The target is a bacterial winged helix-turn-helix transcriptional regulator.

Target sequence: MDINTKNKWGDKWGDKILSKSQIKVLAEIRNNPNITISQLAVVCNLGRTTIDRSISKLKEMGYIKRVGANKNGYWEIIK

Starting nanobody, numbered sequentially like the target: QVQLQESGGGLVQAGGSLRLSCAASGRTDDLNIMGWFRQAPGKEREFVTAIDKFGIPINYADSVKGRFTISRDNAKNTAYLQMNSLKPEDTAVYYCAGITALSDGGGRPSVYWGQGTQVTVSS

Here is the predicted structure of the unmutated complex.
């Protein structure tokens, strides 16, 4: 497949491609919707900034949303 | 470092069904999105459908909505395309594609292709 064919089709899934960190974070949230940011940092072995950016992107892409207050809320899995 | 192998193509009557499989091997932990494309004779390859790592379909081409269903079995590293209510215009070589996750430092994902499987739908 030539490079022009690859570039032509990037629009079909370009904004749907997750990074390795985003995949780890989403997988852990799906496994435990009550997981906290601190727990995510530990189980994913990622820094807090990477966790925050991953969550922001996952919300933007419509995979998750926060339900309730930060201290007593949980993650709703949208897709 | 990822190999994709399609199977399940063949000749089928219009109105019939086929199920295509795409088995991935090699460094499959890096695969994020798997998808199906097709190419009819004399035409450009076109997108059919794709599915994310969590088994959620991303998109379907308008021409196949309601008739085709993509699914994925991560334990087997295999994506499936269930094709129902087949029409002669579905005749094409069907290609599996796989897209890796982005590195955390950015850059372009890798795209892997299978060799294709022929689907022929007779009137």
């Amino acid at each position: 497949m030539d490079i022009n064919t690859k570039n032509k089709w990037g629009d079909k899934w370009g904004d749907k491609i997750l990074s390795k960190s985003q995949i780890k974070v989403l997988a852990e949230i799906r496994n435990n919707p009550n997981i906290t940011i601190s727990q995510l940092a530990v189980v994913c072995n990622l820094g807090r900034t990477t966790i925050d950016r991953s969550i922001s992107k996952l919300k933007e892409m419509g995979y998750i949303k926060r339900v309730g207050a930060n201290k007593n809320g949980y993650w709703e899995i949208i897709k | 470092q990822v190999q994709l192998q399609e199977s399940g193509g063949g000749l089928v009557q219009a109105g019939g069904s086929l199920r295509l499989s795409c088995a991935a091997s090699g460094r499959t932990d890096d695969l994020n999105i798997m998808g199906w494309f097709r190419q009819a004779p004399g035409k450009e390859r076109e997108f059919v459908t794709a599915i994310d790592k969590f088994g959620i379909p991303i998109n379907y081409a308008d021409s196949v909505k309601g008739r085709f269903t993509i699914s994925r079995d991560n334990a087997k590293n295999t994506a499936y395309l269930q094709m129902n209510s087949l029409k002669p215009e579905d005749t094409a070589v069907y290609y599996c594609a796989g897209i890796t996750a982005l590195s955390d430092g950015g850059g372009r994902p890798s795209v892997y292709w299978g060799q294709g499987t022929q689907v022929t739908v007779s009137s």

All structures and binding effects here are computational predictions, not experimental measurements.

## Step 1: I99H/L102N

What happens when two hydrophobic residues in the nanobody's CDR3 turn polar? I99 rests against target W13 and I17, while L102 touches target I17 and S19 and makes backbone hydrogen bonds with L18 and K20.

I99H/L102N is predicted to bind worse, so the starting design remains the incumbent, the best so far. No reliable binding pose emerges. Target I17 probably needs nonpolar neighbors, though either mutation could be responsible.

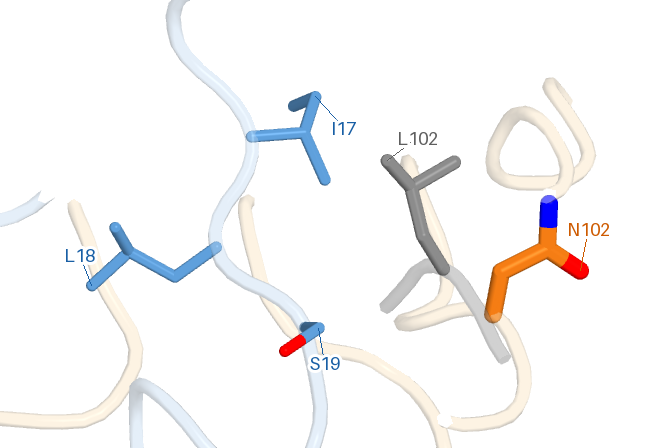
L102N near target I17, L18 and S19, with the old side chain gray, the new one orange and target residues blue. These views use one predicted model apiece and draw its polar contacts as dashes; the text goes by what most predictions agree on, which may be fewer bonds.

## Step 2: I56V/I58L

Can modest changes of shape in CDR2 matter? I56 lies against target K79, and I58 against target K16.

I56V/I58L outperforms the start in silico and becomes the incumbent. V56 keeps the K79 contact, while L58 only grazes target W13. These contacts do not explain the gain.

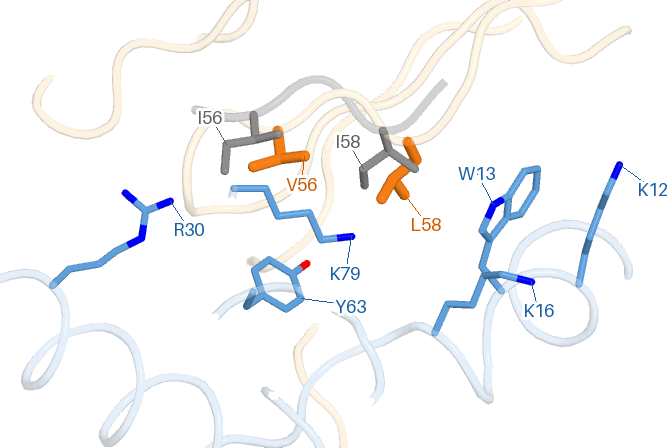
I56V/I58L with target W13, K16, Y63 and K79.

## Step 3: F54N

How does a small amide compare with an aromatic ring? F54, in CDR2, nestles among target L18, I23, L26, A27 and R30.

F54N is expected to reduce affinity sharply and is discarded. The model cannot place this variant with confidence. Asparagine is likely too small and polar for a largely hydrophobic patch that suits the phenyl ring.

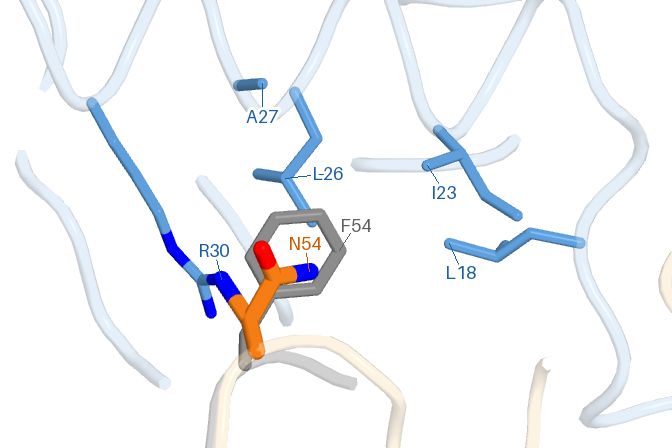
F54N with target L18, I23, L26, A27 and R30.

## Step 4: F54H/A101V

What about a polar ring on that patch, together with more bulk at A101, which touches target K20 from CDR3?

F54H/A101V underperforms badly in silico, leaving the incumbent in place. Again there is no dependable pose. Histidine may match the greasy surface poorly, but valine's effect cannot be separated out.

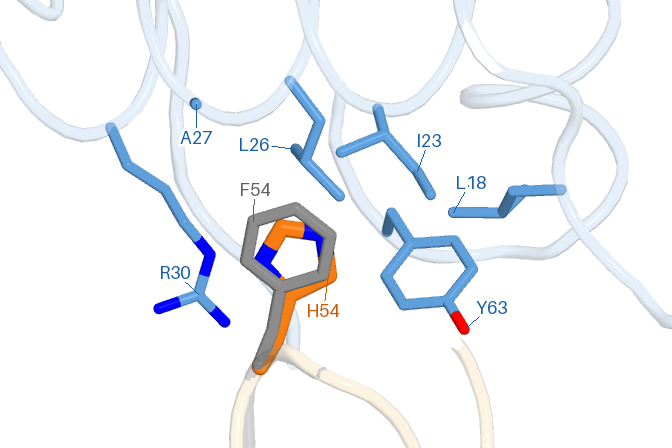
F54H, laid onto the earlier design's pose, with target L18, I23, L26, A27 and R30.

## Step 5: I99V

Does one methyl group count at I99, which in the incumbent contacts target W9 and I17?

I99V is predicted to be harmless but brings no clear gain, so isoleucine stays. V99 touches target W13 and I17, and the nanobody's F47 loses target W9. A slightly smaller hydrophobic side chain seems adequate here.

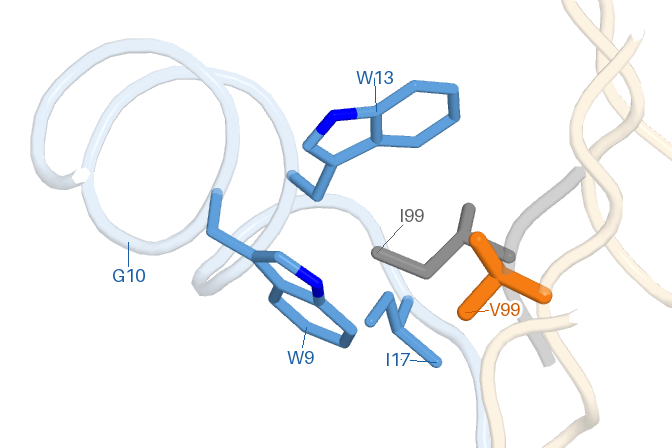
I99V with target W9, W13 and I17.

## Step 6: P57N

P57, in CDR2, has no consistent contact with the target. What does asparagine do in its place?

P57N is expected to enhance affinity and joins the incumbent. N57 lies against target W13 and K16 and hydrogen-bonds to target Y63, while the nanobody's D52 loses its bond to that tyrosine. Framework residues F37 and F47 reach target K8, though F47 leaves W13. The gain may come from the new contacts or from freeing the backbone of proline's constraint.

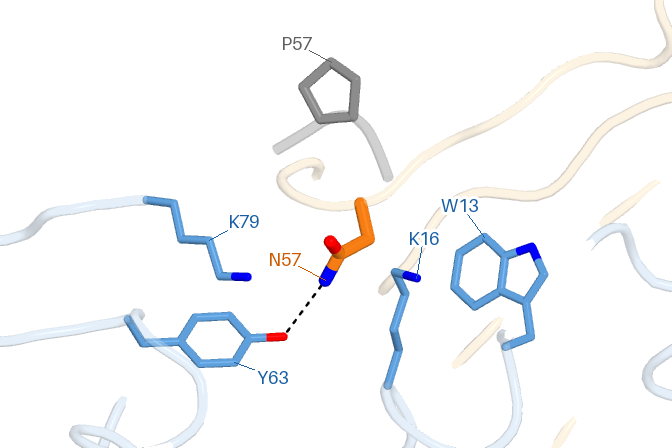
P57N with target W13, K16 and Y63.

## Step 7: N57I/L58I

How would two isoleucines fare in this loop? N57 contacts target W13, K16 and Y63, and L58 just brushes W13.

The model predicts that N57I/L58I binds worse, and it is set aside. I57 retains only K16, I58 has no stable partner, and the nanobody's N59 loses a hydrogen bond to target W13. A small polar residue may fit position 57 better, although the reversion at 58 could also contribute.

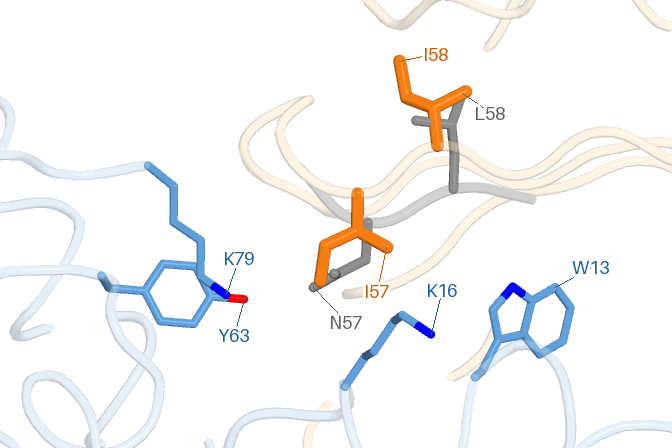
N57I/L58I with target W13, K16 and Y63.

## Step 8: D104E

Does the length of an acidic side chain matter in CDR3? D104 hydrogen-bonds to target S19 and S21, including the S21 backbone.

Predicted affinity is essentially unchanged with D104E, and the incumbent keeps aspartate. E104 holds both bonds to S21 but lets go of S19, suggesting that a carboxylate of either length can serve.

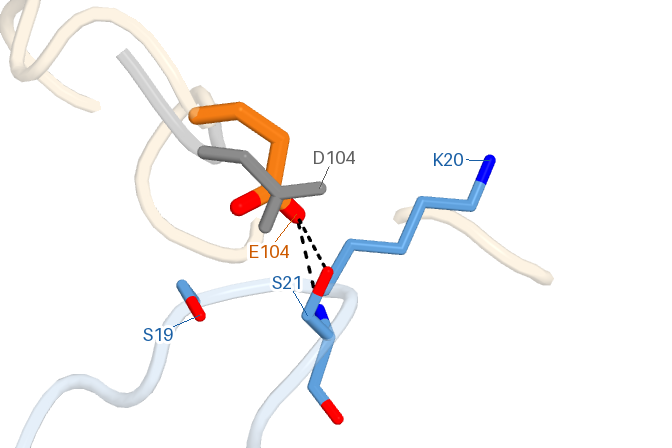
D104E with target S19, K20 and S21.

## Step 9: R108I

In the incumbent, R108 of CDR3 has no lasting target contact. What follows from making it hydrophobic?

R108I is predicted to be neutral and is not retained. I108 skims target M1 and K6, while the nanobody's I33 loses target I17 and F47 loses target K8. The position is probably too peripheral to matter much.

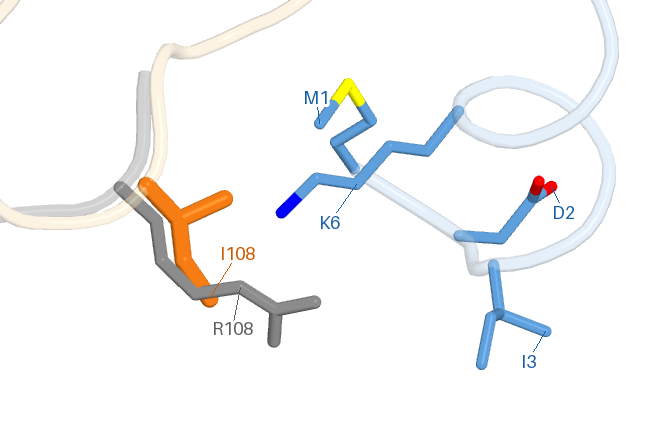
R108I with target M1 and K6.

## Step 10: V56M/L58G

What if one CDR2 side chain lengthens while another disappears? V56 sits against target Y63 and K79, and L58 lightly touches target W13.

V56M/L58G is predicted to be very harmful and is dropped. M56 keeps K79 but loses Y63, and G58 stays marginally near W13. The nanobody's N57 loses target W13, and F37 and F47 lose target K8, although D52 and P109 gain contacts. Glycine may loosen the loop, or methionine may fit poorly.

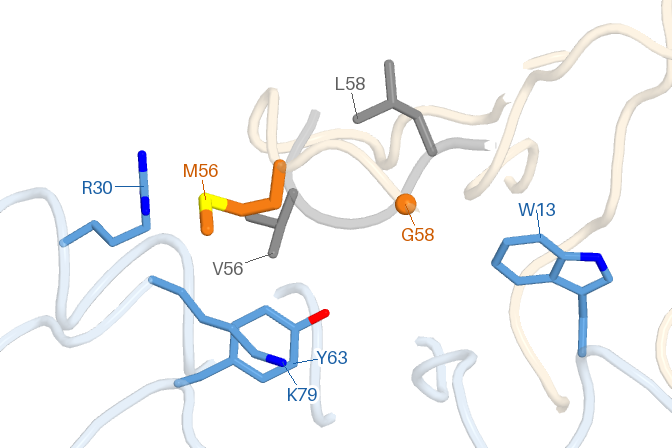
V56M/L58G with target W13, Y63 and K79.

## Step 11: G98D/I99G

How does CDR3 respond to adding a charge and removing a side chain? G98 grazes target W9, and I99 presses against it.

G98D/I99G is predicted to bind far worse, so the incumbent stands. No convincing pose is found. Placing an acid beside the tryptophan while stripping away its hydrophobic partner plausibly disrupts the packing there.

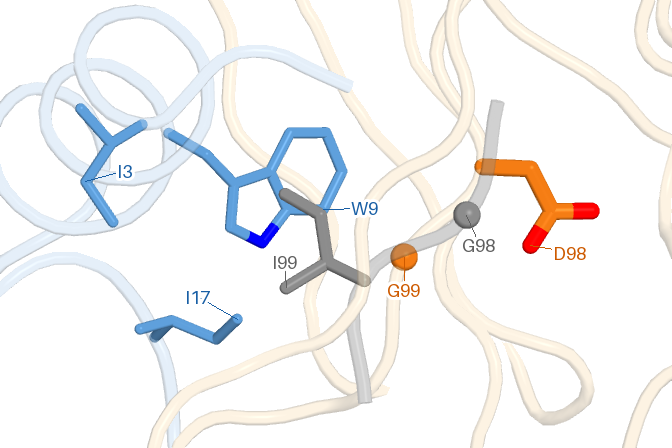
G98D/I99G with target I3, W9 and I17.

## Step 12: K53Y/V111E

What comes of changing two residues that hardly reach the target? K53, in CDR2, brushes target I23, and V111, in CDR3, brushes target I3.

K53Y/V111E outperforms the incumbent by a wide margin in silico and replaces it. Y53 settles onto target I23. E111 forms a salt bridge with target K8 and both hydrogen-bonds to and lies against W9. The nanobody's N32 gains a bond to the target L18 backbone, while N57 and N59 lose theirs to target Y63 and W13.

A ring on a hydrophobic residue and an acid beside a lysine are both plausible sources of the gain, but neither mutation is tested alone.

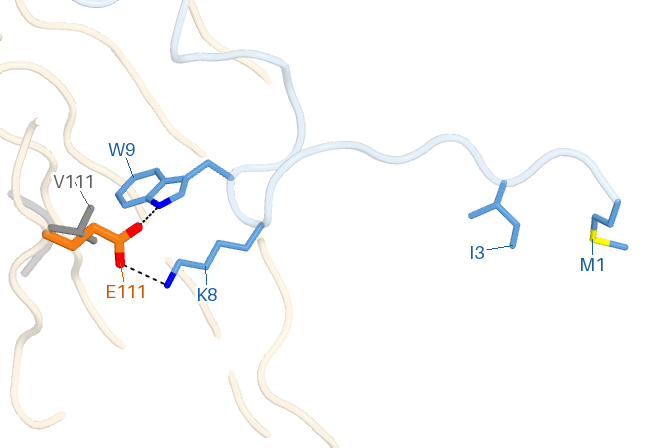
V111E with target I3, K8 and W9.

## Step 13: N32Q/Y53F

What do an extra methylene and a missing hydroxyl do around target I23? N32, in CDR1, touches it and hydrogen-bonds to the target L18 backbone, and Y53 rests on it too.

N32Q/Y53F is expected to reduce affinity greatly and is rejected. Both residues keep their contacts, and Q32 adds packing on target I17 and L18. However, the nanobody's F54 loses target L18, V56 loses target Y63, and F47 loses target G10. Glutamine might crowd F54, but the contacts give no clear explanation.

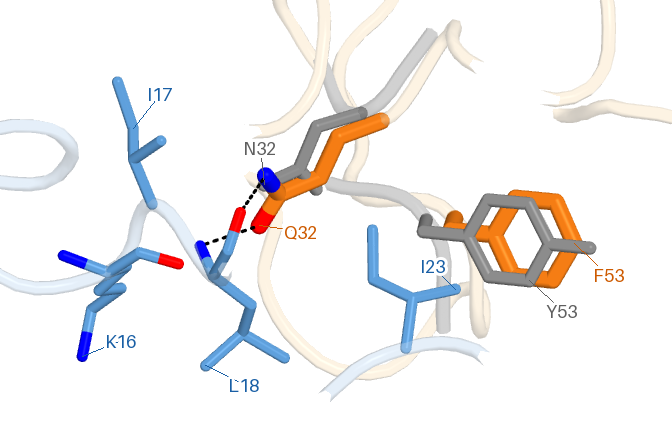
N32Q/Y53F with target I17, L18 and I23.

## Step 14: F54I

Can a branched hydrophobic residue stand in for F54, which spans target L18, I23, L26, A27 and R30?

F54I underperforms heavily in silico, and phenylalanine stays. I54 reaches L26, A27 and R30 but misses L18 and I23. Hydrophobicity alone appears insufficient without the ring's shape and reach.

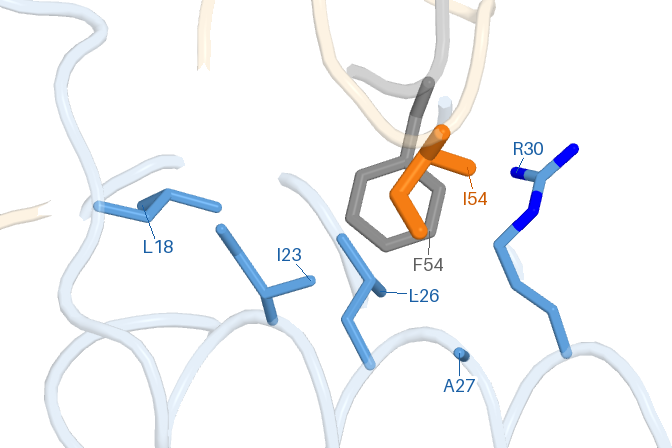
F54I with target L18, I23, L26, A27 and R30.

## Step 15: F54Y/A101D

What if F54 carries a hydroxyl into its hydrophobic patch while A101, against target S19 and K20, becomes acidic?

F54Y/A101D is predicted to bind much worse and is not adopted. The pose shifts, putting Y54 on target K20, I23 and K24. D101 keeps alanine's contacts and hydrogen-bonds to the K20 backbone, but the nanobody's D30 loses its salt bridge to K20, and N32 and Y53 leave target I23. The hydroxyl may not fit, or the new acid may compete with D30.

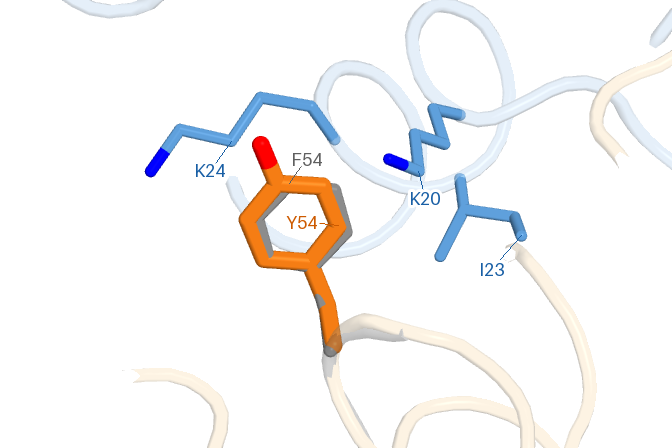
F54Y with target K20, I23 and K24, the old binder laid onto the new pose.

## Step 16: F54W/T100S

How does a larger ring fare on the patch that F54 covers, alongside a trim to T100, which grazes target I17 from CDR3?

The prediction is that F54W/T100S is strongly harmful, so the incumbent holds. W54 touches target L26, A27 and R30 but loses L18 and I23, while S100 still skims I17. The indole is probably too bulky to seat properly, though serine's role is not isolated.

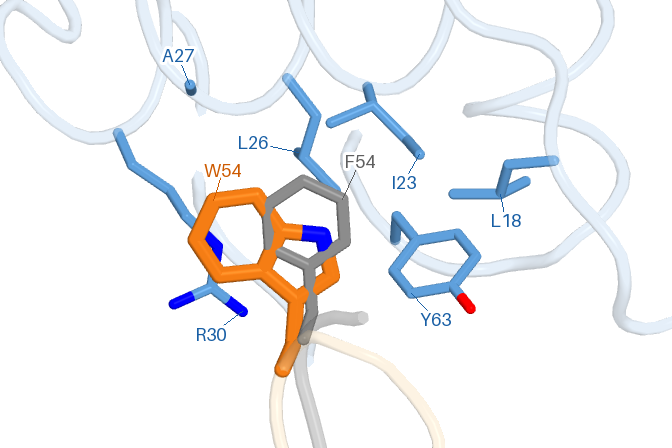
F54W with target L18, I23, L26, A27 and R30.

## What the predictions favor

The best design carries K53Y/I56V/P57N/I58L/V111E and is predicted to bind far better than the start, with a confidently modelled interface.

Final sequence: QVQLQESGGGLVQAGGSLRLSCAASGRTDDLNIMGWFRQAPGKEREFVTAIDYFGVNLNYADSVKGRFTISRDNAKNTAYLQMNSLKPEDTAVYYCAGITALSDGGGRPSEYWGQGTQVTVSS

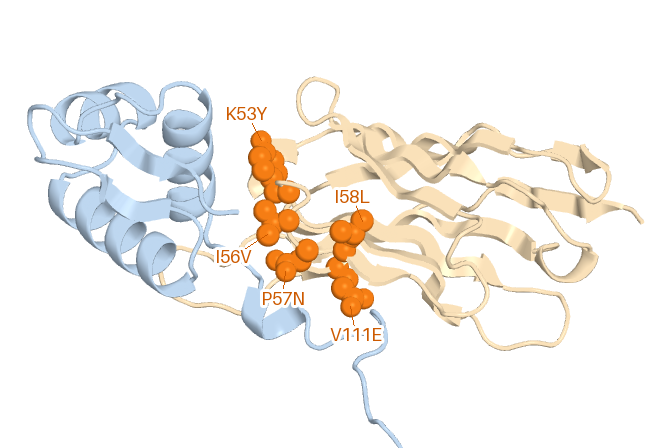
The final complex, with the target pale blue, the binder pale orange and the side chains that differ from the start as orange spheres.

The predictions favor phenylalanine at binder position 54, covering target L18, I23, L26, A27 and R30. They also favor hydrophobic residues around target W9, W13 and I17, supplied by the nanobody's I33, F37, F47, I99 and L102. Valine also serves at 99.

Around this core, the preferred nanobody has Y53 on target I23, V56 on Y63 and K79, and N57 against W13 and K16. Its N32 and the backbone of L102 hydrogen-bond to the target's main chain. Acids meet the target's polar groups: D30 pairs with K20, E111 with K8, and aspartate or glutamate at 104 with S21.

Above all, the predictions argue against replacing F54, since every variant that does so fares far worse. They also disfavor the paired mutations that make the CDR3 core polar, introduce glycine at 58 or 99, or combine Q32 with F53.